Substitutions in a nanobody designed against a Clostridiaceae DUF4391 domain-containing protein

Target sequence: MFNLPPDYEVNKKFDIKMFTTSQLTPKEKKYFKDNVVQIELKYQITGEDIASFIDEEHNCQAIMFFEVEVKDLKSAKTIGEIIQRVVKPLVVIRFFDFKGMERYCFAYKRLNKLDNTQIVIDEIIFTPISSIFLQNETKELISKYLDFDEVKNKVNKLFFYYEMFSKAAVISNRAYFFGYRGVLSSNIFYDLDTMKLLTRLFREIEGFEREKSIANTTAEKAQINMKIKNTIDKINKLTE

Starting nanobody sequence: EVQLVESGGGLVQAGGSLRLSCVASGIILSSFWTAWYRQPPGNERDWVATILSGSTAYADSVKGRFTVSRDNAKNTLYLQMNSLEPEDTATYYCWDMLNIIWGQGTLVTVSS

Computed backbone of the complex, before any changes:
Amino acid sequence: MFNLPPDYEVNKKFDIKMFTTSQLTPKEKKYFKDNVVQIELKYQITGEDIASFIDEEHNCQAIMFFEVEVKDLKSAKTIGEIIQRVVKPLVVIRFFDFKGMERYCFAYKRLNKLDNTQIVIDEIIFTPISSIFLQNETKELISKYLDFDEVKNKVNKLFFYYEMFSKAAVISNRAYFFGYRGVLSSNIFYDLDTMKLLTRLFREIEGFEREKSIANTTAEKAQINMKIKNTIDKINKLTE
Amino acid sequence: EVQLVESGGGLVQAGGSLRLSCVASGIILSSFWTAWYRQPPGNERDWVATILSGSTAYADSVKGRFTVSRDNAKNTLYLQMNSLEPEDTATYYCWDMLNIIWGQGTLVTVSS
Repeated sequence: MFNLPPDYEVNKKFDIKMFTTSQLTPKEKKYFKDNVVQIELKYQITGEDIASFIDEEHNCQAIMFFEVEVKDLKSAKTIGEIIQRVVKPLVVIRFFDFKGMERYCFAYKRLNKLDNTQIVIDEIIFTPISSIFLQNETKELISKYLDFDEVKNKVNKLFFYYEMFSKAAVISNRAYFFGYRGVLSSNIFYDLDTMKLLTRLFREIEGFEREKSIANTTAEKAQINMKIKNTIDKINKLTE
Repeated sequence: EVQLVESGGGLVQAGGSLRLSCVASGIILSSFWTAWYRQPPGNERDWVATILSGSTAYADSVKGRFTVSRDNAKNTLYLQMNSLEPEDTATYYCWDMLNIIWGQGTLVTVSS
């Protein structure tokens, strides 16, 4: 998992009920219990080699790397949103199922200004479903750009995590533009505001794709495609 | 150094109450995922209760009888145990997920 240093290994399995806290609805608790087979904390980045980041909206003293076995990866989006909401530290989740398929979940989240014990998820990304055992492009790109030594921004845990998050967003959206390897290799990952803008632009593309899926005419689809192209042009400008 | 120190255990009659404390040093509890576990005599450690991002969760065997809470000013986690039963007899441990450490435990004995 990301060739993380062995010193960060934890390998601790958790009772699934630990995650069904009082902030979940009865429907969410049932869904979680029905679909989750196992939850294990594999790695945890702690200490100050990568500095903690604490301000009004962030308390980033750890980055936690979970493996979550689900009955079916179709549940991963709901289960990932629950885990990201109930676990205050920064979390990366590797979902897998018995069919040998996987996907990763990352979340850009902050503390609620009115109640600092609660999490607000600003952005969440799920990588494409890919094979654990067979070679594939998603697996190649994750290894090349998200491995521990390939994440270059080690100023603090927030910036380290957002580099991973932003690169995962590029990998997940690579079908929209040819320049994605140039973006992944660029220096935009040293600037938090640029990384936030990048992920917002991908959220816009996702929104336009949803609009296109319900559009009724070729003319409507063409107009939406132009909006997507303009958004891609903005992404390419970030790397100039 | 990070330390967790449990206290408040003792001998109590069935139906009675105890409050356990876990004092943390070297960390700020309000920033951590913390839990209570217990180890009954001759058995494995069992999960009891959790505070996670301001929310609580409980094992079925203690729900409605036990309450987990914390005092940020004292950097202390509490377990209020009411309506105690002989089956609650165990060594109770505080656990901190961030530093992956245990306290030394505090023994609770519930007599019939």

Numbering is sequential along each chain. The modelled site included a hydrophobic patch formed by target Phe14, Met18, Phe19, Leu41, Met64 and Phe66, covered by binder Trp33 (CDR1), Trp47 (framework), Trp95 and Met97 (both CDR3). CDR2 ran along target Thr21 to Gln23 and reached Val86 and Lys88, while binder Asp60 formed a salt bridge with target Lys17. All structures and binding effects were computed, and confirming them would take experiments.

Trial 1. S53N/S55T altered two CDR2 serines. Ser53 had hydrogen-bonded to the backbone of target Val86 and Lys88, while Ser55 had rested against target Thr21 and Gln23, hydrogen-bonding to the latter. The variant scored below the starting design, which remained the current lead. No reliable binding geometry emerged, so contacts could not explain the decline.

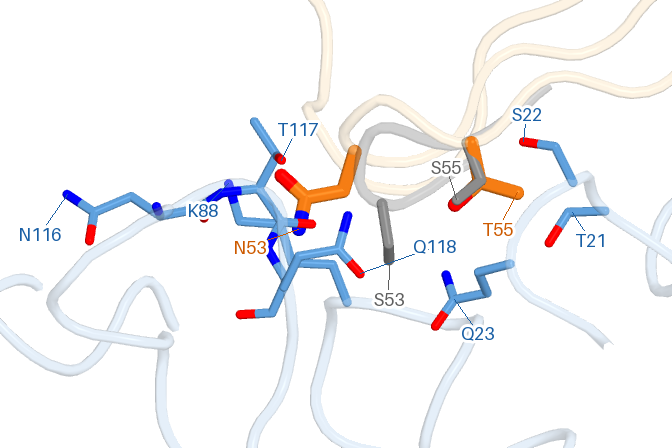
S53N/S55T laid onto the earlier design's pose near target Thr21, Gln23 and Lys88, with old side chains gray, new ones orange and target residues blue. Each close-up shows one of several predicted models, with close polar atoms joined by dashes; the description keeps to bonds found in a majority of the models.

Trial 2. S30W replaced a CDR1 serine that had no consistent contact with the target. The variant ranked about level with the current lead and was not kept. Trp30 found no lasting partner either, suggesting that its large ring added little buried surface.

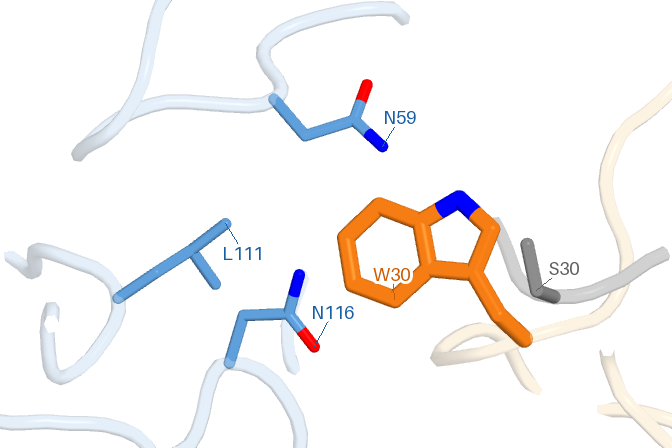
S30W with target Asn59, Leu111 and Asn116.

Trial 3. S53A/L98A removed the Ser53 hydroxyl that bonded to the target backbone and shortened CDR3 Leu98, which lay against target Gln61 and made a backbone hydrogen bond to target Gln44. This pair was predicted to bind worse than the current lead. The complex could not be modelled with confidence. Lost hydrogen bonding, lost packing or both may have been responsible.

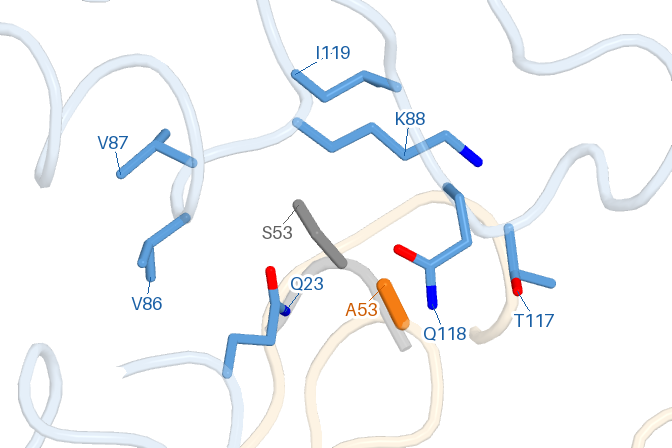
S53A with target Val86, Val87 and Lys88.

Trial 4. A57V/L98F enlarged CDR2 Ala57, which sat against target Met18 and Thr21, and Leu98, the partner of target Gln61. It ranked lower than the current lead. Its placement on the target was uncertain, though crowding by the branched valine or the phenyl ring was a possible cause.

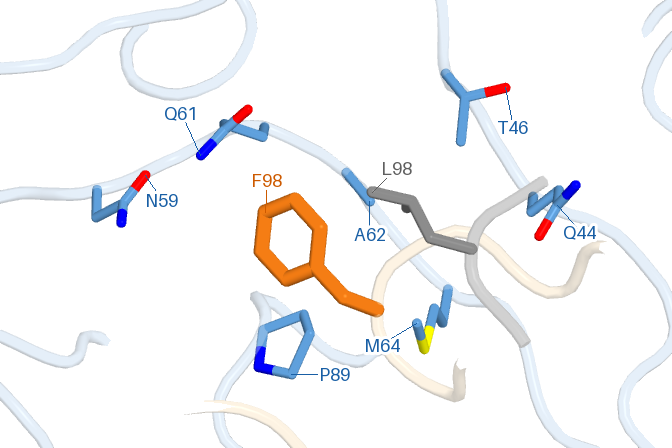
L98F with target Gln44, Gln61, Met64 and Pro89.

Trial 5. S55G/M97G removed two side chains: Ser55 had engaged target Thr21 and Gln23, and Met97 had contacted target Phe14, Leu41, Met64 and Phe66. The variant scored far above the current lead and replaced it. Gly55 only grazed target Thr21 to Gln23, the Gly97 backbone hydrogen-bonded to target Gln44, and binder Trp33 gained contact with target Met64. Small, flexible glycines may have let the loops settle more favorably, outweighing the lost methionine packing, but neither substitution was tested alone.

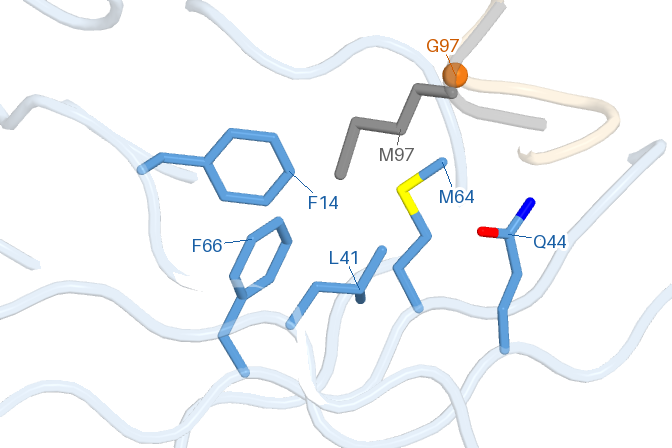
M97G with target Phe14, Leu41, Gln44, Met64 and Phe66.

Trial 6. S53N/I100L changed CDR2 and CDR3. In the current lead, Ser53 touched target Val86 and Lys88 and bonded to their backbone, while its own backbone bonded to target Gln23; Ile100 contacted target Val10 and Gln44. Predicted to bind better, the variant became the current lead. Asn53 kept the Gln23 bond, lay against target Lys88, Thr117 and Ile119, and hydrogen-bonded to the Thr117 backbone. Leu100 kept the isoleucine's partners. The amide's longer reach may have helped, as may a better leucine fit. S53N had also appeared in the lower-ranked trial 1, so the accompanying residues, perhaps at position 55, apparently mattered.

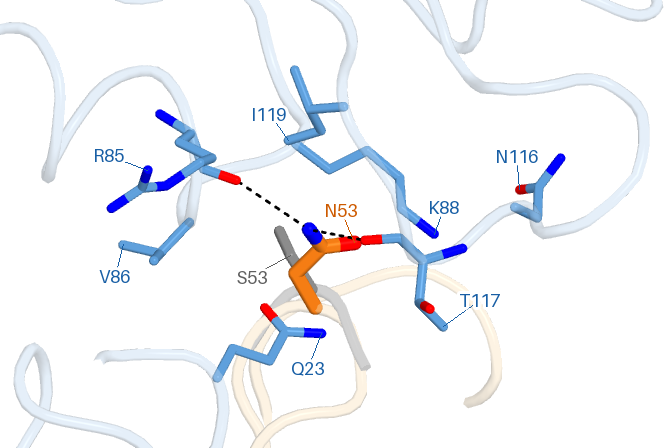
S53N with target Gln23, Lys88, Thr117 and Ile119.

Trial 7. G55M/G97P replaced both new glycines, which now only brushed the target, Gly55 at Thr21 to Gln23 and Gly97 at Gln44 and Met64. The result ranked far lower than the current lead. No dependable complex was obtained. Methionine may have lacked room, and proline, which restricts the backbone and has no amide hydrogen, may have distorted CDR3.

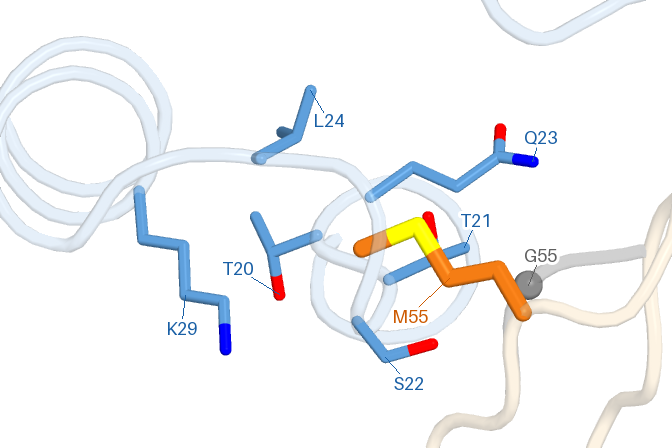
G55M laid onto the earlier design's pose near target Thr21, Ser22 and Gln23.

Trial 8. L52V/N53W changed adjacent CDR2 residues. Leu52 had nestled against target Phe19, Thr21 and Val86, and Asn53 had engaged target Gln23, Lys88, Thr117 and Ile119. Predicted binding was far worse than for the current lead. The new contacts could not be assigned reliably. Valine may have been too short for the hydrophobic surface, or tryptophan too bulky to replace a small amide.

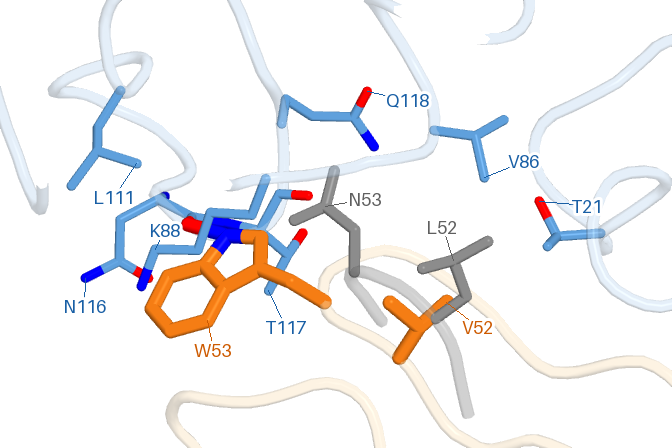
L52V/N53W with target Thr21, Val86, Lys88 and Thr117.

Trial 9. F32I replaced a CDR1 phenylalanine that leaned on target Lys88 and Pro89. This single substitution scored above the current lead and was carried forward. Ile32 retained only the Pro89 contact, and binder Gly97 regained its backbone hydrogen bond to target Gln44. The smaller aliphatic side chain plausibly suited the proline ring while allowing CDR3 to seat better.

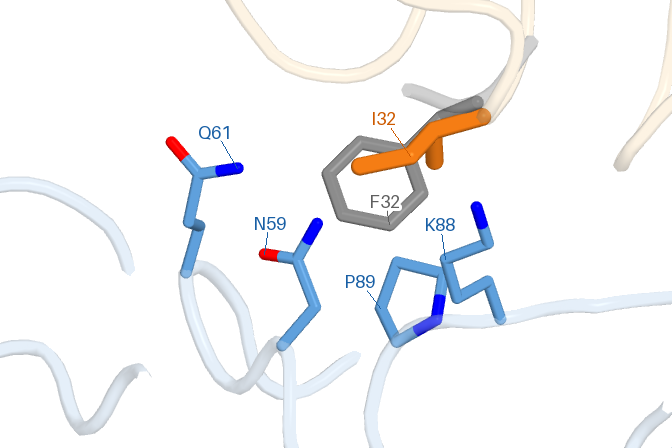
F32I with target Lys88 and Pro89.

Trial 10. N53Q/G97S lengthened Asn53, which bonded to target Gln23 and Thr117 and touched Lys88 and Ile119, and added a side chain to Gly97, whose backbone bonded to target Gln44. The pair scored far below the current lead. Ser97 preserved that bond, but Gln53 kept only the Lys88 contact. Binder Leu52 also lost target Val87, and binder Leu100 lost target Gln44. An extra methylene may have misplaced the amide, although serine could also have shifted CDR3.

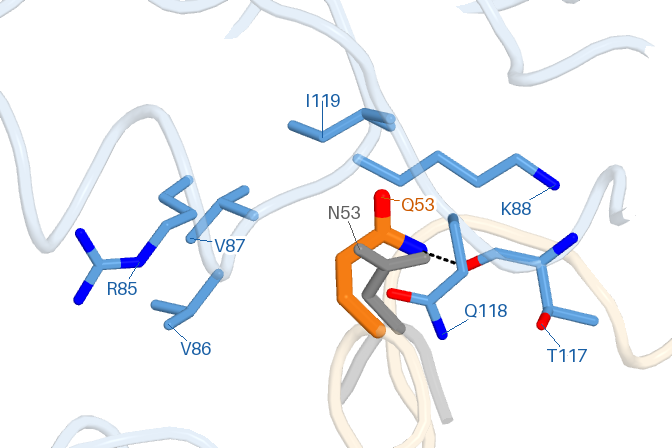
N53Q with target Val87, Lys88, Thr117 and Ile119.

Trial 11. I28T/T34V exchanged two CDR1 residues, neither in regular contact with the target. Predicted binding was essentially unchanged, and the current lead stayed. Thr28 and Val34 likewise made no persistent contacts, which probably explained why their altered polarity mattered little.

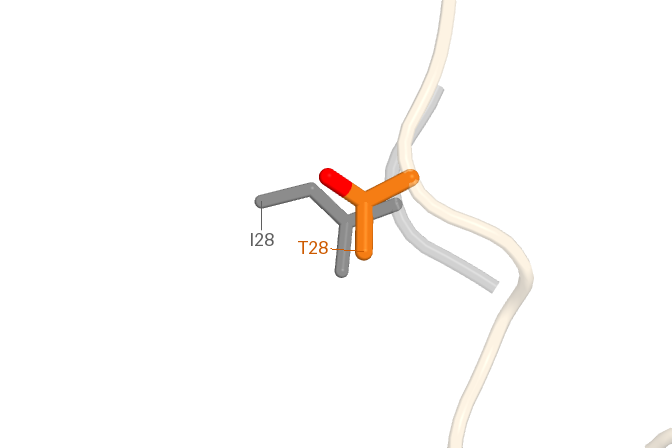
I28T, with no target residue near enough to be drawn.

Trial 12. L98Y replaced the CDR3 leucine that touched target Gln61 and bonded through its backbone to target Gln44. The variant ranked lower than the current lead. Tyr98 kept the hydrogen bond but lay against target Met64 and Pro89 instead of Gln61, while binder Ile32 lost its Pro89 contact. The ring may have displaced Ile32. A poor aromatic fit would also agree with trial 4, although two residues changed there.

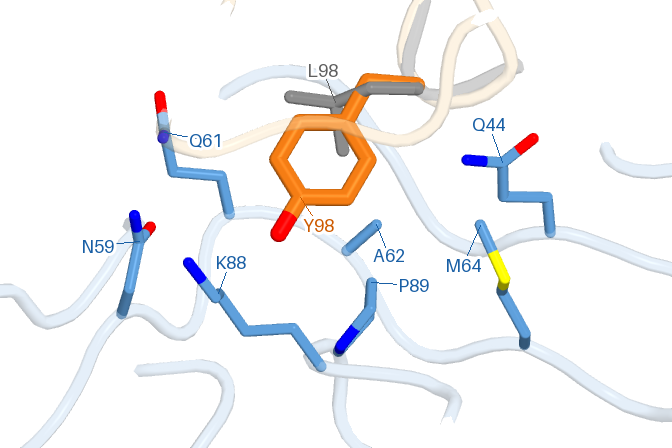
L98Y with target Gln44, Gln61, Met64 and Pro89.

Trial 13. S31E/T34V changed CDR1 Ser31, in glancing contact with target Lys88, and Thr34, which had no stable target partner. It scored on a par with the current lead and was not adopted. Glu31 still only skimmed Lys88, with no salt bridge, and Val34 stayed uninvolved. Binder Asn53 lost target Ile119, and binder Gly97 lost its bond to target Gln44, without evident cost. The added charge was probably too peripheral to help.

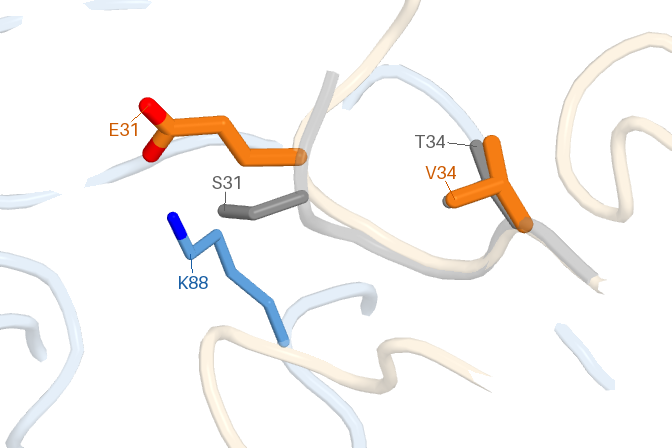
S31E/T34V with target Lys88.

Trial 14. W95Y substituted the CDR3 tryptophan that lay across target Lys12 and Phe14. The variant was predicted to bind far worse than the current lead. Tyr95 reached only Lys12. Elsewhere, binder Asn53 traded target Thr117 for Val86 and the Arg85 backbone, binder Ile32 lost target Pro89, and the backbone of binder Ser30 bonded to target Lys88. These distant changes suggested that the broad indole, by reaching Phe14, had helped orient the whole nanobody.

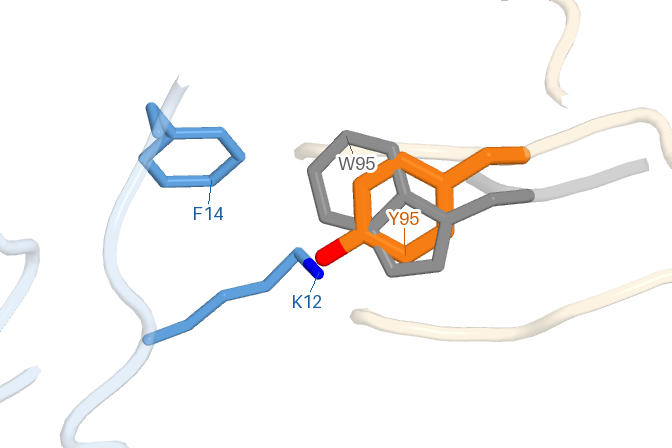
W95Y with target Lys12 and Phe14.

The best design overall came from trial 9. It carried F32I/S53N/S55G/M97G/I100L, ranked far higher than the starting design and had a confidently modelled interface.

Final nanobody sequence: EVQLVESGGGLVQAGGSLRLSCVASGIILSSIWTAWYRQPPGNERDWVATILNGGTAYADSVKGRFTVSRDNAKNTLYLQMNSLEPEDTATYYCWDGLNLIWGQGTLVTVSS

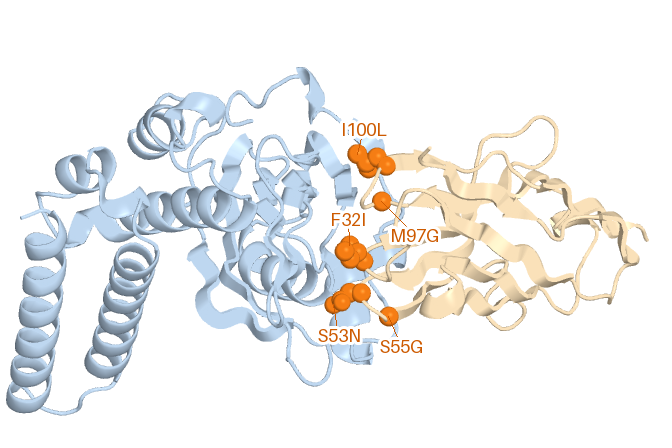
The whole final complex, with the target pale blue, the binder pale orange and side chains that differ from the start as orange spheres.

Overall, the predictions favored an aromatic core surrounded by compact loop residues. Binder Trp33 covered target Phe14, Met18, Phe19, Met64 and Phe66, supported by binder Trp47 on target Met18, the Asp60 salt bridge and backbone pairing between binder Thr56 and target Ser22, although none of these was varied. Single substitutions supported tryptophan over tyrosine at binder position 95, isoleucine over phenylalanine at 32 and leucine over tyrosine at 98. Paired substitutions pointed, less specifically, to glycine at 55 and 97, leucine at 52 and 100, a small alanine at 57, and a short amide at 53 that reached the backbone of target Thr117. The predictions argued against shrinking Trp95, placing aromatic rings at 32 or 98 and, more tentatively, adding bulk at 53, 55, 57 or 97. Changes at binder positions 28, 30, 31 and 34 offered no predicted benefit.